# Reading the interface of a minibinder for a TIGR02646 family protein

A phenylalanine on a helix near the target's C terminus is the landmark of this site, an aromatic ring with aliphatic and polar side chains around it. The target is a TIGR02646 family protein from Spirosomataceae, and the binder is a 77-residue minibinder made of strands and helices.

Target sequence: MRKVDKDLVQKPASLTLPELADLLKAIETDKNLINSDIYRGKIRNDDGTLHKEEVVEALEAIYNGKCAYCEDFTSTEIEHYRPKSRTMYFPKHGGYFWLCYEWSNLIPSCHGCNKSKSFEFPIKNQHVRLPDCYTDQVLDLEKCVARNTPLINEEPYLLHPEIDEPKEYLSFQIDEKKRGIALTGLDGSNKRGEETIRICNLNREELLRKRQEAVIFPILKHFKLAFSLLSKQTISKPQFIELIYAIFEDLEKEKHSNERPFTLLRKTIMESPQSFKSLITNQLPEAQQQFIQLSFESYFHSHF

Starting binder sequence: MEREPPREGEAFRLAFRNELGVARIFQRDGELRLTRRLRRPDDDDADALERILKELLAAAMDHPAFEEFYREMEAAA

In silico complex, binder last:
């Protein structure tokens, strides 16, 4: 999960149409009227073929084509952060149907995360109901924004990538069964990290492996190449140090690259010498671990 | 660079000094440590600091105390 700022992009015109007020009113009596063409932002050519999907395209631009929850580069769906049709723990709530076209409630999610999340939306306090979003008996769109009162006062356990800073709630470790890299909830996160991992199944075997393959293995391969060049005397010891530092500089740049998968993991690796040791150094050949760790500590202290 | 007496739990201790400060590399409980102290700590030029630390690491790799350590790293390559 990466923190995203939707305020850098204009809300799609499909979500601001004047007729939406009447459509939301109709949905109050029949939730089957919720229309995916609207919350996808479908626009058709004169011949009826699909021209574009304004909401889908805007979310892809903001999230760089990545899943909001797992950060993988897989096909995404429009996910309702607050579920539109029902809430798993409160069936009489009836879902957040009046939020079905709310921009802050729409995020891109891969099939695996969306399937696991389903209708789960656990909260600490009480679920907001439609009348709580009224002002003078009329739906107040400002009260429908996810970061605003009354919605923020529910204290949801699920992290929201546009509200929450994921580094405050989530970290990483090598999986206990050595199957890859696992997410962990940080101590004192009020269960929000742990619940987000559970709700979206963020430690499913596929993701453990993909984090290892996409992020860790390329790093280990670069160090292996550097040591091979040194061993063959193709490069000098000063040149080897320059190459090791160049690897660290590349990792520092990649942690800010929104075009890369798993940027939270990349940031976590580079956050401290302890994080680098636990995720990278401990996976190197034993004889190489101490020198690479010393080199990273030297690099880290020259930049921070 | 000079070899200093090992402290409790240290296998070896090296110090190297230049005009900008002193850095030490030591092995304690099987782990390498690097410490540094700048003579004028209000200088925050990261590029100058990086060059100093690279030169110290390269000089340490050539030191006889690192020779056994370096051979083990090469054998693992």
């Amino acid at each position: 999960m990466r923190k995203v700022d939707k305020d850098l992009v204009q809300k799609p015109a499909s979500l601001t149409l004047p007729e939406l007020a009447d459509l939301l009113k109709a949905i109050e009596t029949d939730k089957n009227l919720i229309n995916s063409d609207i919350y996808r932002g479908k626009i058709r050519n004169d011949d009826g073929t699909l021209h574009k999907e304004e909401v889908v395209e805007a979310l892809e631009a903001i999230y760089n084509g990545k899943c909001a929850y797992c950060e993988d580069f897989t096909s995404t769906e429009i996910e309702h952060y607050r579920p539109k049709s029902r809430t798993m723990y409160f069936p009489k709530h009836g879902g957040y149907f009046w939020l079905c076209y709310e921009w802050s409630n729409l995020i891109p999610s891969c099939h695996g995360c969306n399937k696991s999340k389903s209708f789960e939306f656990p909260i600490k306090n009480q679920h907001v109901r439609l009348p709580d979003c009224y002002t003078d008996q009329v739906l107040d769109l400002e009260k429908c924004v996810a970061r605003n009162t009354p919605l923020i006062n529910e204290e949801p356990y699920l992290l929201h990538p546009e509200i929450d800073e994921p580094k405050e709630y989530l970290s990483f470790q090598i999986d206990e069964k050595k199957r890859g890299i696992a997410l962990t909830g940080l101590d004192g996160s009020n269960k929000r990290g742990e619940e987000t991992i559970r709700i979206c199944n963020l430690n499913r075997e596929e993701l453990l492996r993909k984090r290892q393959e996409a992020v860790i293995f390329p790093i280990l391969k670069h160090f292996k190449l550097a040591f091979s060049l040194l061993s063959k005397q193709t490069i000098s010891k000063p040149q080897f140090i320059e190459l090791i530092y160049a690897i660290f500089e590349d990792l520092e740049k990649e942690k800010h690259s929104n075009e890369r998968p798993f940027t939270l993991l990349r940031k976590t690796i580079m956050e401290s010498p302890q994080s680098f040791k636990s995720l990278i150094t401990n996976q190197l050949p034993e004889a190489q671990q101490q020198f690479i760790q010393l080199s990273f500590e030297s690099y880290f202290h020259s930049h921070f | 660079m000079e070899r200093e007496p090992p402290r409790e739990g240290e296998a070896f201790r090296l110090a190297f000094r230049n005009e900008l400060g002193v850095a030490r590399i030591f092995q304690r409980d099987g782990e390498l440590r690097l410490t540094r102290r700048l003579r004028r700590p209000d200088d925050d030029d990261a590029d100058a600091l990086e060059r100093i630390l690279k030169e110290l690491l390269a000089a340490a790799m050539d030191h006889p105390a690192f020779e056994e350590f370096y051979r083990e790293m090469e054998a693992a390559a």

All structures and binding effects described here are computed predictions, and none has been measured. Each round mutates the best design so far, called the reference. The first reference is the starting design, which the model cannot place on the target with any confidence.

## Round 1: Alanine 76 to asparagine

Mutating the binder's alanine 76 to asparagine leaves predicted binding about the same. The new side chain, near the end of helix 2, only grazes the target's Ala287, and there is no reliable starting pose to compare it with. Alanine stays.

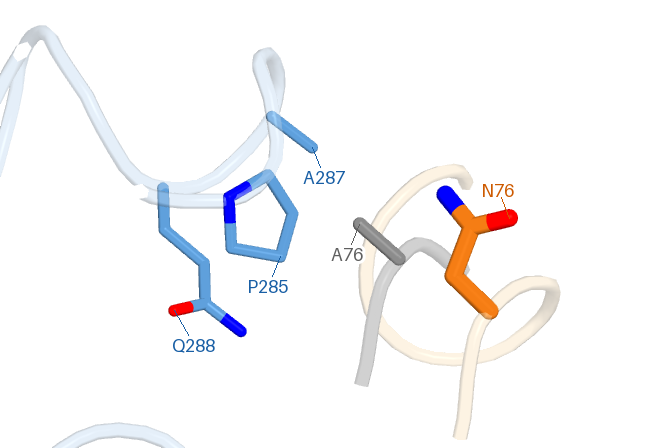
Alanine 76 (gray) to asparagine (orange), with target residues Pro285, Ala287 and Gln288 in blue. In every panel, a dashed line is a polar contact in that particular model; the description keeps to bonds found in a majority of the models.

## Round 2: Glutamate 74 to leucine

With glutamate 74 changed to leucine, the design is far more likely to bind, by the model. The binder now has a defined position, with Leu74 of helix 2 resting against the target's Leu230 and Ser231. A carboxylate is costly to bury beside a leucine, so the likely gain is a nonpolar surface that lets this end of the helix settle. This design becomes the reference.

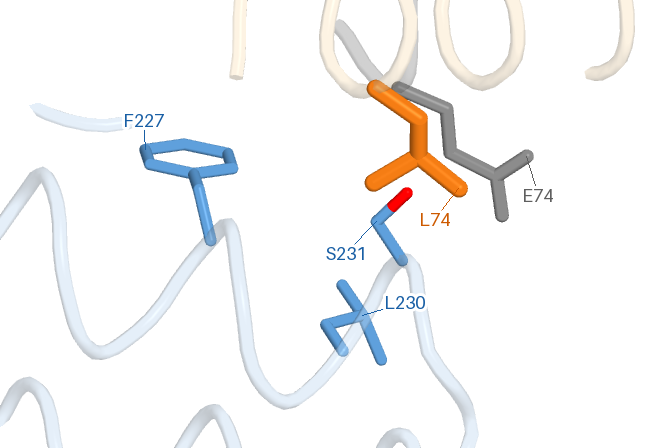
Glutamate 74 to leucine, with the target's Phe227, Leu230 and Ser231.

## Round 3: Leucine 49 to valine

Leucine 49 to valine, in helix 1, is predicted to boost binding. Both side chains lie against the target's Ser302, so the local contact does not explain the gain. Elsewhere, binder Leu34 now meets target Ser298 and binder Ala76 meets target Pro285, which suggests a small shift in how the whole binder sits. Val49 is carried forward.

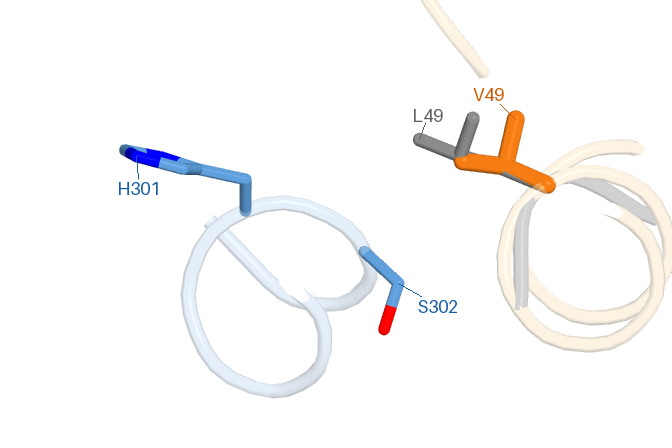
Leucine 49 to valine, with the target's His301 and Ser302.

## Round 4: Leucine 57 to valine

Changing leucine 57 to valine sharply diminishes predicted binding. From helix 1, the leucine reaches the target's Ile241, Phe291, Leu294 and Ser295, whereas valine keeps only Phe291. Binder Leu32, Leu34 and Ala58 also lose their respective contacts with target Phe291, Leu294 and Pro238, although binder Leu53 picks up target Ser302. Valine is probably too short to fill this largely hydrophobic patch, and Leu57 stays.

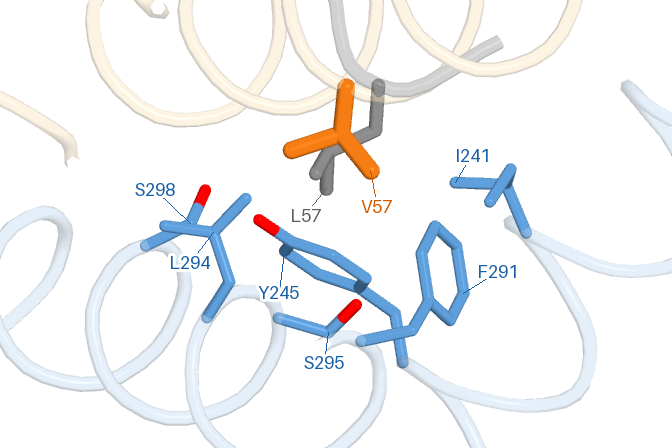
Leucine 57 to valine, with target residues including Ile241, Phe291, Leu294 and Ser295.

## Round 5: Methionine 73 to tyrosine

Methionine 73 to tyrosine makes the design much less likely to bind, by the model. The methionine, on helix 2, fits against the target's Phe227, Gln288 and Phe291, and its backbone hydrogen-bonds to Gln288. Tyrosine lies against Ala287 and Gln288, giving up the aromatic partners and the hydrogen bond, while the binder's Leu32, Leu57 and Ala58 also lose packing. A rigid ring apparently cannot follow the path of the flexible thioether. The reference keeps Met73.

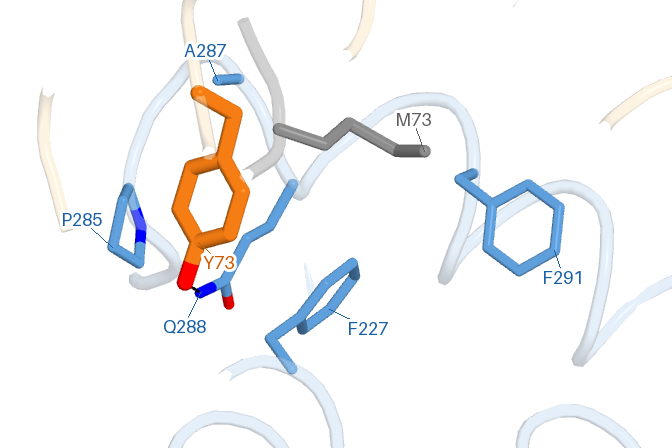
Methionine 73 to tyrosine, with target residues including Phe227, Ala287, Gln288 and Phe291.

## Round 6: Arginine 33 to serine, arginine 36 to proline, leucine 53 to alanine

Together, arginine 33 to serine, arginine 36 to proline and leucine 53 to alanine are predicted to diminish binding. On strand 3, position 33 merely brushes the target's Leu294 either way. Arg36 lies against target His301 and hydrogen-bonds to its backbone, but proline makes no lasting contact. On helix 1, Leu53 rests on target Ser298, whereas alanine only skims that residue and Tyr245.

Binder Leu32 and Ala76 lose packing too, while Asp62 gains some against target Lys237. Proline in a strand and lost bulk at position 53 are both plausible causes, but this round cannot separate them. None of the mutations is kept.

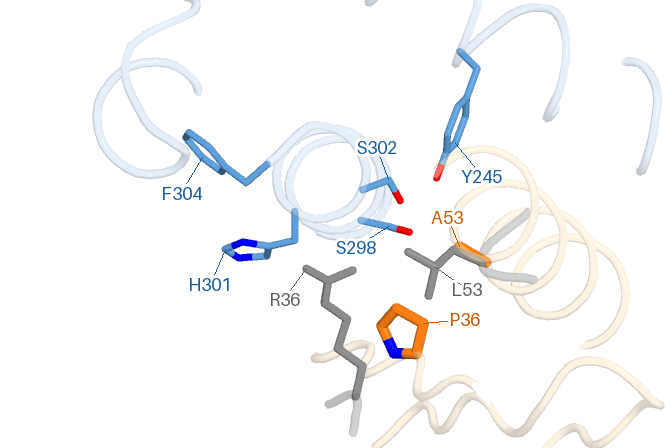
Leucine 53 to alanine and arginine 36 to proline, with target residues including Tyr245, Ser298 and His301.

## Round 7: Aspartate 62 to leucine

By the model, the design is less likely to bind after aspartate 62 is changed to leucine. The aspartate, on helix 1, forms a salt bridge with the target's Lys237. Leucine can lie along that lysine but cannot pair with its charge, and a new contact between binder Phe69 and target Gln290 seems not to compensate. Asp62 is retained.

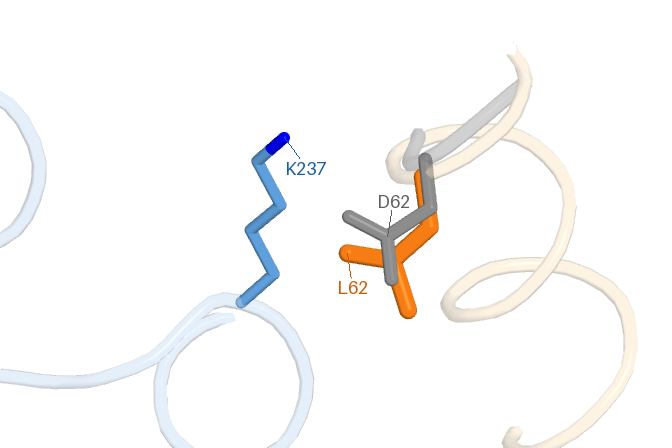
Aspartate 62 to leucine, with the target's Lys237.

## Round 8: Leucine 32 to phenylalanine, leucine 57 to isoleucine

Pairing leucine 32 to phenylalanine with leucine 57 to isoleucine diminishes predicted binding. Position 32, on strand 3, keeps its backbone hydrogen bond to the target's Gln290 and its packing against Gln290 and Leu294, but loses Phe291. Ile57 holds target Ile241 and Phe291 while letting go of Leu294 and Ser295. Binder Ala58 and Ala76 lose contacts as well.

Isoleucine, like valine, branches close to the backbone, so that shape may suit position 57 poorly, though Phe32 could share the blame. Both leucines remain.

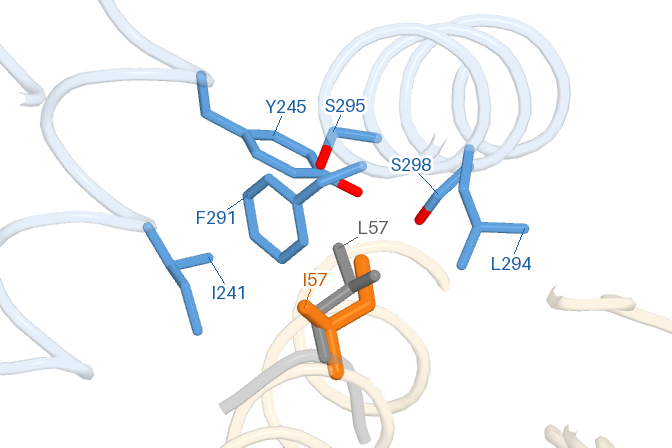
Leucine 57 to isoleucine, with target residues including Ile241, Phe291, Leu294 and Ser295.

## Round 9: Asparagine 18 to serine, leucine 53 to phenylalanine

Asparagine 18 to serine and leucine 53 to phenylalanine are jointly predicted to boost binding. Position 18 is in a loop with no persistent target contact in either form. Leu53 rests on the target's Ser298, and the broader phenylalanine extends to His301 and Ser302 as well. Binder Phe69 also gains target Gln290. The ring's added coverage is the most visible explanation, although it is not tested alone. Both mutations enter the reference.

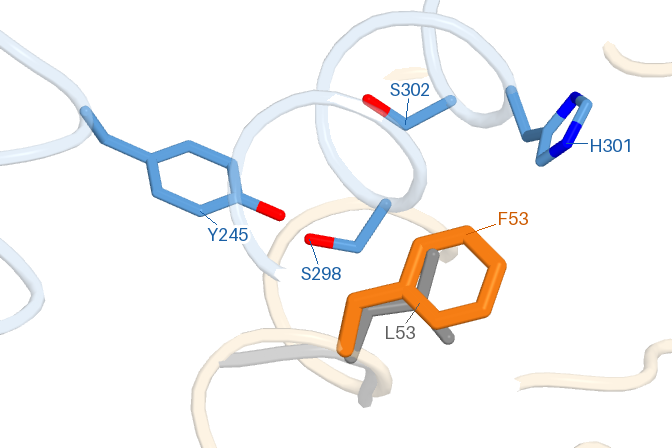
Leucine 53 to phenylalanine, with the target's Tyr245, Ser298, His301 and Ser302.

## Round 10: Isoleucine 25 to proline, phenylalanine 69 to valine

Mutating isoleucine 25 to proline and phenylalanine 69 to valine leaves a design that is far less likely to bind, by the model. In the reference, Ile25 on strand 2 touches the target's Leu294, and Phe69 on helix 2 covers its Gln290. The variant can no longer be placed reliably. Proline removes a backbone hydrogen-bond donor and may disrupt the strand, while valine has much less reach than a phenyl ring. Either could be responsible, and both are discarded.

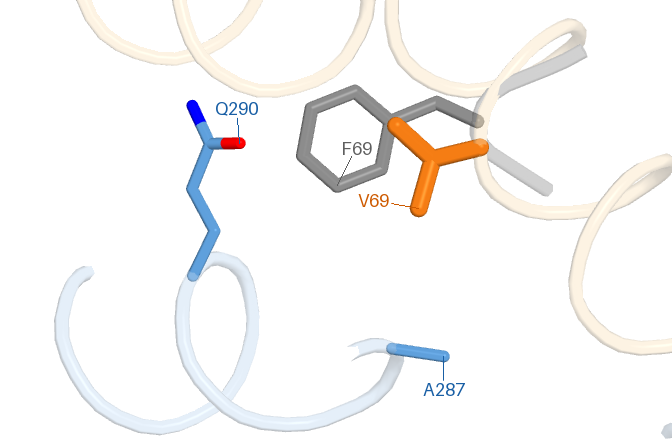
Phenylalanine 69 to valine, with the target's Ala287 and Gln290.

## Round 11: Alanine 48 to glutamate

Alanine 48 to glutamate has essentially no effect on predicted binding. Neither side chain engages the target consistently from this spot on helix 1, so the added charge presumably sits in solvent. The reference is unchanged.

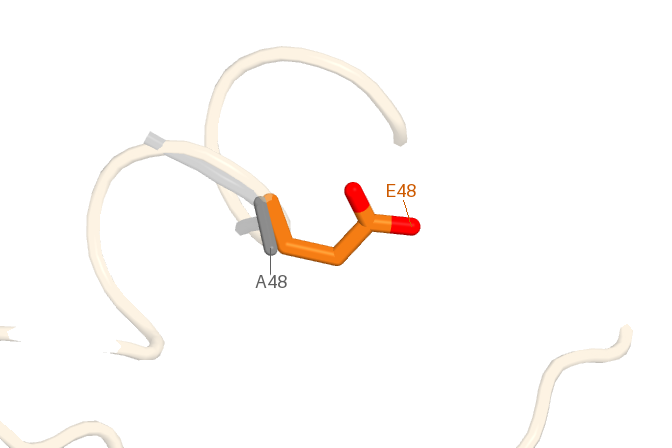
Alanine 48 to glutamate, with no target residue near enough to be drawn.

## Round 12: Threonine 35 to valine, proline 41 to aspartate, alanine 46 to leucine

The combination of threonine 35 to valine, proline 41 to aspartate and alanine 46 to leucine is more likely to bind, by the model. Direct contacts explain little. Position 35 on strand 3 has no stable target partner, loop position 41 gives up a faint touch on the target's His301 and Ser302, and position 46 on helix 1 only grazes Ser302 before and after.

The differences appear at nearby binder arginines. Arg36 switches its hydrogen bond from the backbone of target His301 to the side chain, and Arg40 now bonds to that backbone. The mutations may reshape the loop leading into helix 1, but none can be credited individually. All three are carried forward.

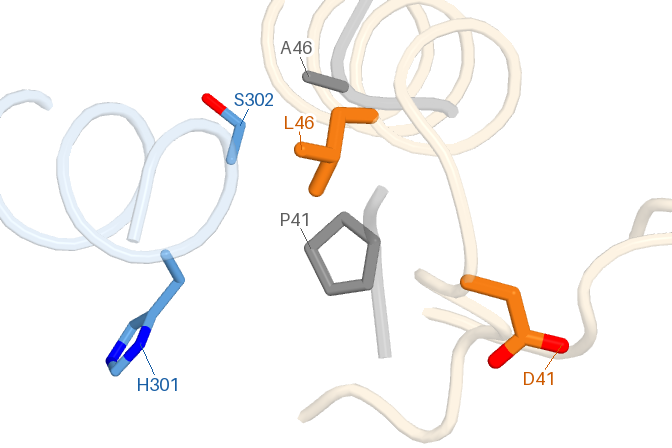
Alanine 46 to leucine and proline 41 to aspartate, with the target's His301 and Ser302.

## Round 13: Tyrosine 70 to histidine

Tyrosine 70 to histidine is predicted to diminish binding. From helix 2, the tyrosine spans the target's Leu230 and Lys237, whereas histidine retains only Leu230. The smaller, more polar ring probably falls short of the lysine, so Tyr70 stays.

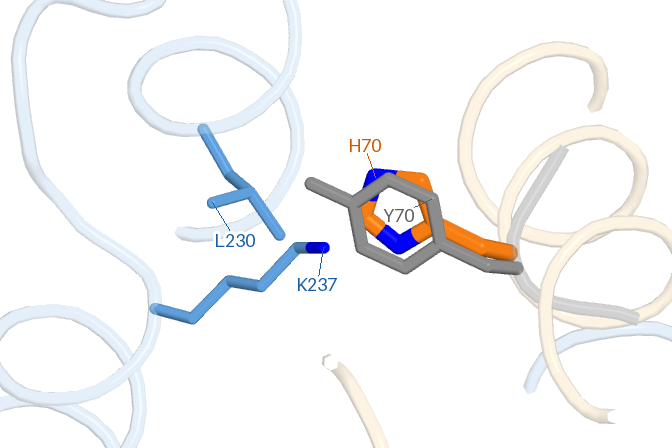
Tyrosine 70 to histidine, with the target's Leu230 and Lys237.

## Round 14: Valine 49 to glutamate, phenylalanine 53 to methionine

With valine 49 changed to glutamate and phenylalanine 53 to methionine, the design is about as likely to bind as the reference, by the model. Glu49 stays against the target's Ser302 and adds a hydrogen bond to His301. Met53 keeps target Ser298 but loses His301 and Ser302, and binder Leu34 and Ala76 also shed some packing. The new hydrogen bond may offset the missing ring. Neither mutation is adopted.

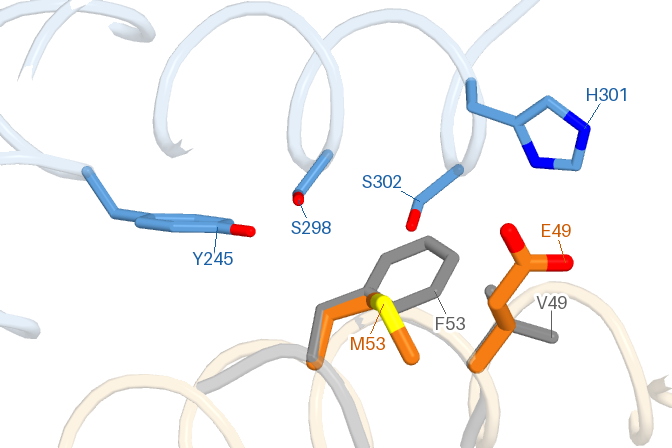
Phenylalanine 53 to methionine and valine 49 to glutamate, with the target's Tyr245, Ser298, His301 and Ser302.

## Round 15: Leucine 34 to serine

Predicted binding diminishes when leucine 34 is mutated to serine. The leucine projects from strand 3 onto the target's Leu294 and Ser298, while serine scarcely reaches Leu294. Binder Leu57 gains contact with that target leucine, but Arg40 loses its hydrogen bond to the backbone of target Phe304, and Ala76 leaves target Pro285. A small polar side chain probably leaves this stretch of helix poorly covered. Leu34 is kept.

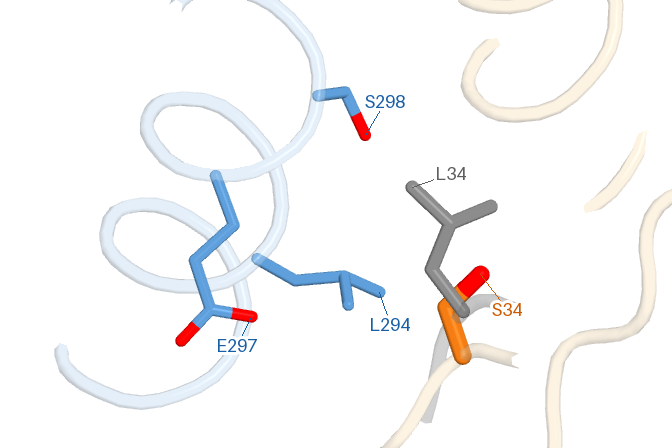
Leucine 34 to serine, with the target's Leu294, Glu297 and Ser298.

## The final design

The best design is the reference from round 12, which differs from the start by Ser18, Val35, Asp41, Leu46, Val49, Phe53 and Leu74. By the model, it is far more likely to bind than the starting design, and its interface is confidently predicted.

Final binder sequence: MEREPPREGEAFRLAFRSELGVARIFQRDGELRLVRRLRRDDDDDLDAVERIFKELLAAAMDHPAFEEFYREMLAAA

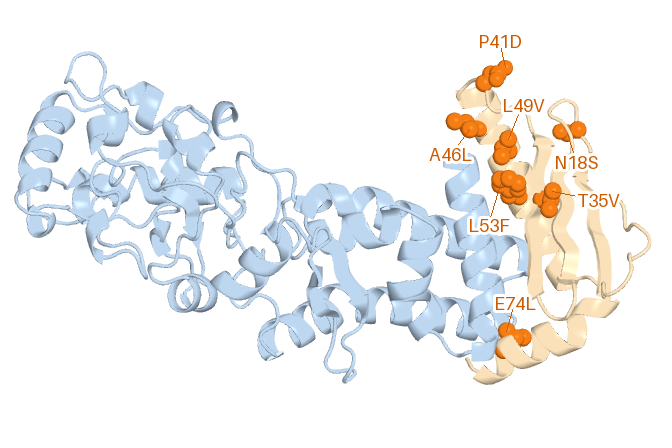
The final complex, with the target in pale blue, the binder in pale orange and side chains that differ from the start as orange spheres.

## What this target wants from a binder

The predictions favor a closely fitted hydrophobic cluster around the target's Phe291, supplied by the binder's Leu32, Leu57, Met61, Phe66 and Met73. Shape matters here: leucine is preferred to valine at position 57, and flexible methionine to tyrosine at 73. Alongside, binder Ile25 and Leu34 cover target Leu294, and Phe69 covers target Gln290. Near target Leu230, the model favors nonpolar leucine at position 74 and the long aromatic side chain of tyrosine at 70.

At the polar edges, the predictions favor an acid at binder position 62 to pair with target Lys237. Binder Lys54 similarly pairs with target Glu242, though no round tests it. Around target His301, the best design offers hydrogen bonds from Arg36 and Arg40 plus the ring of Phe53, and Glu49 with Met53 does about as well.

The changes to avoid, by the model, are smaller side chains at positions 34, 57 and 70, a bulky ring at 73, an acid at 74 and loss of the charge at 62. Prolines in the strands are also suspect, although they appear only in combination with other mutations.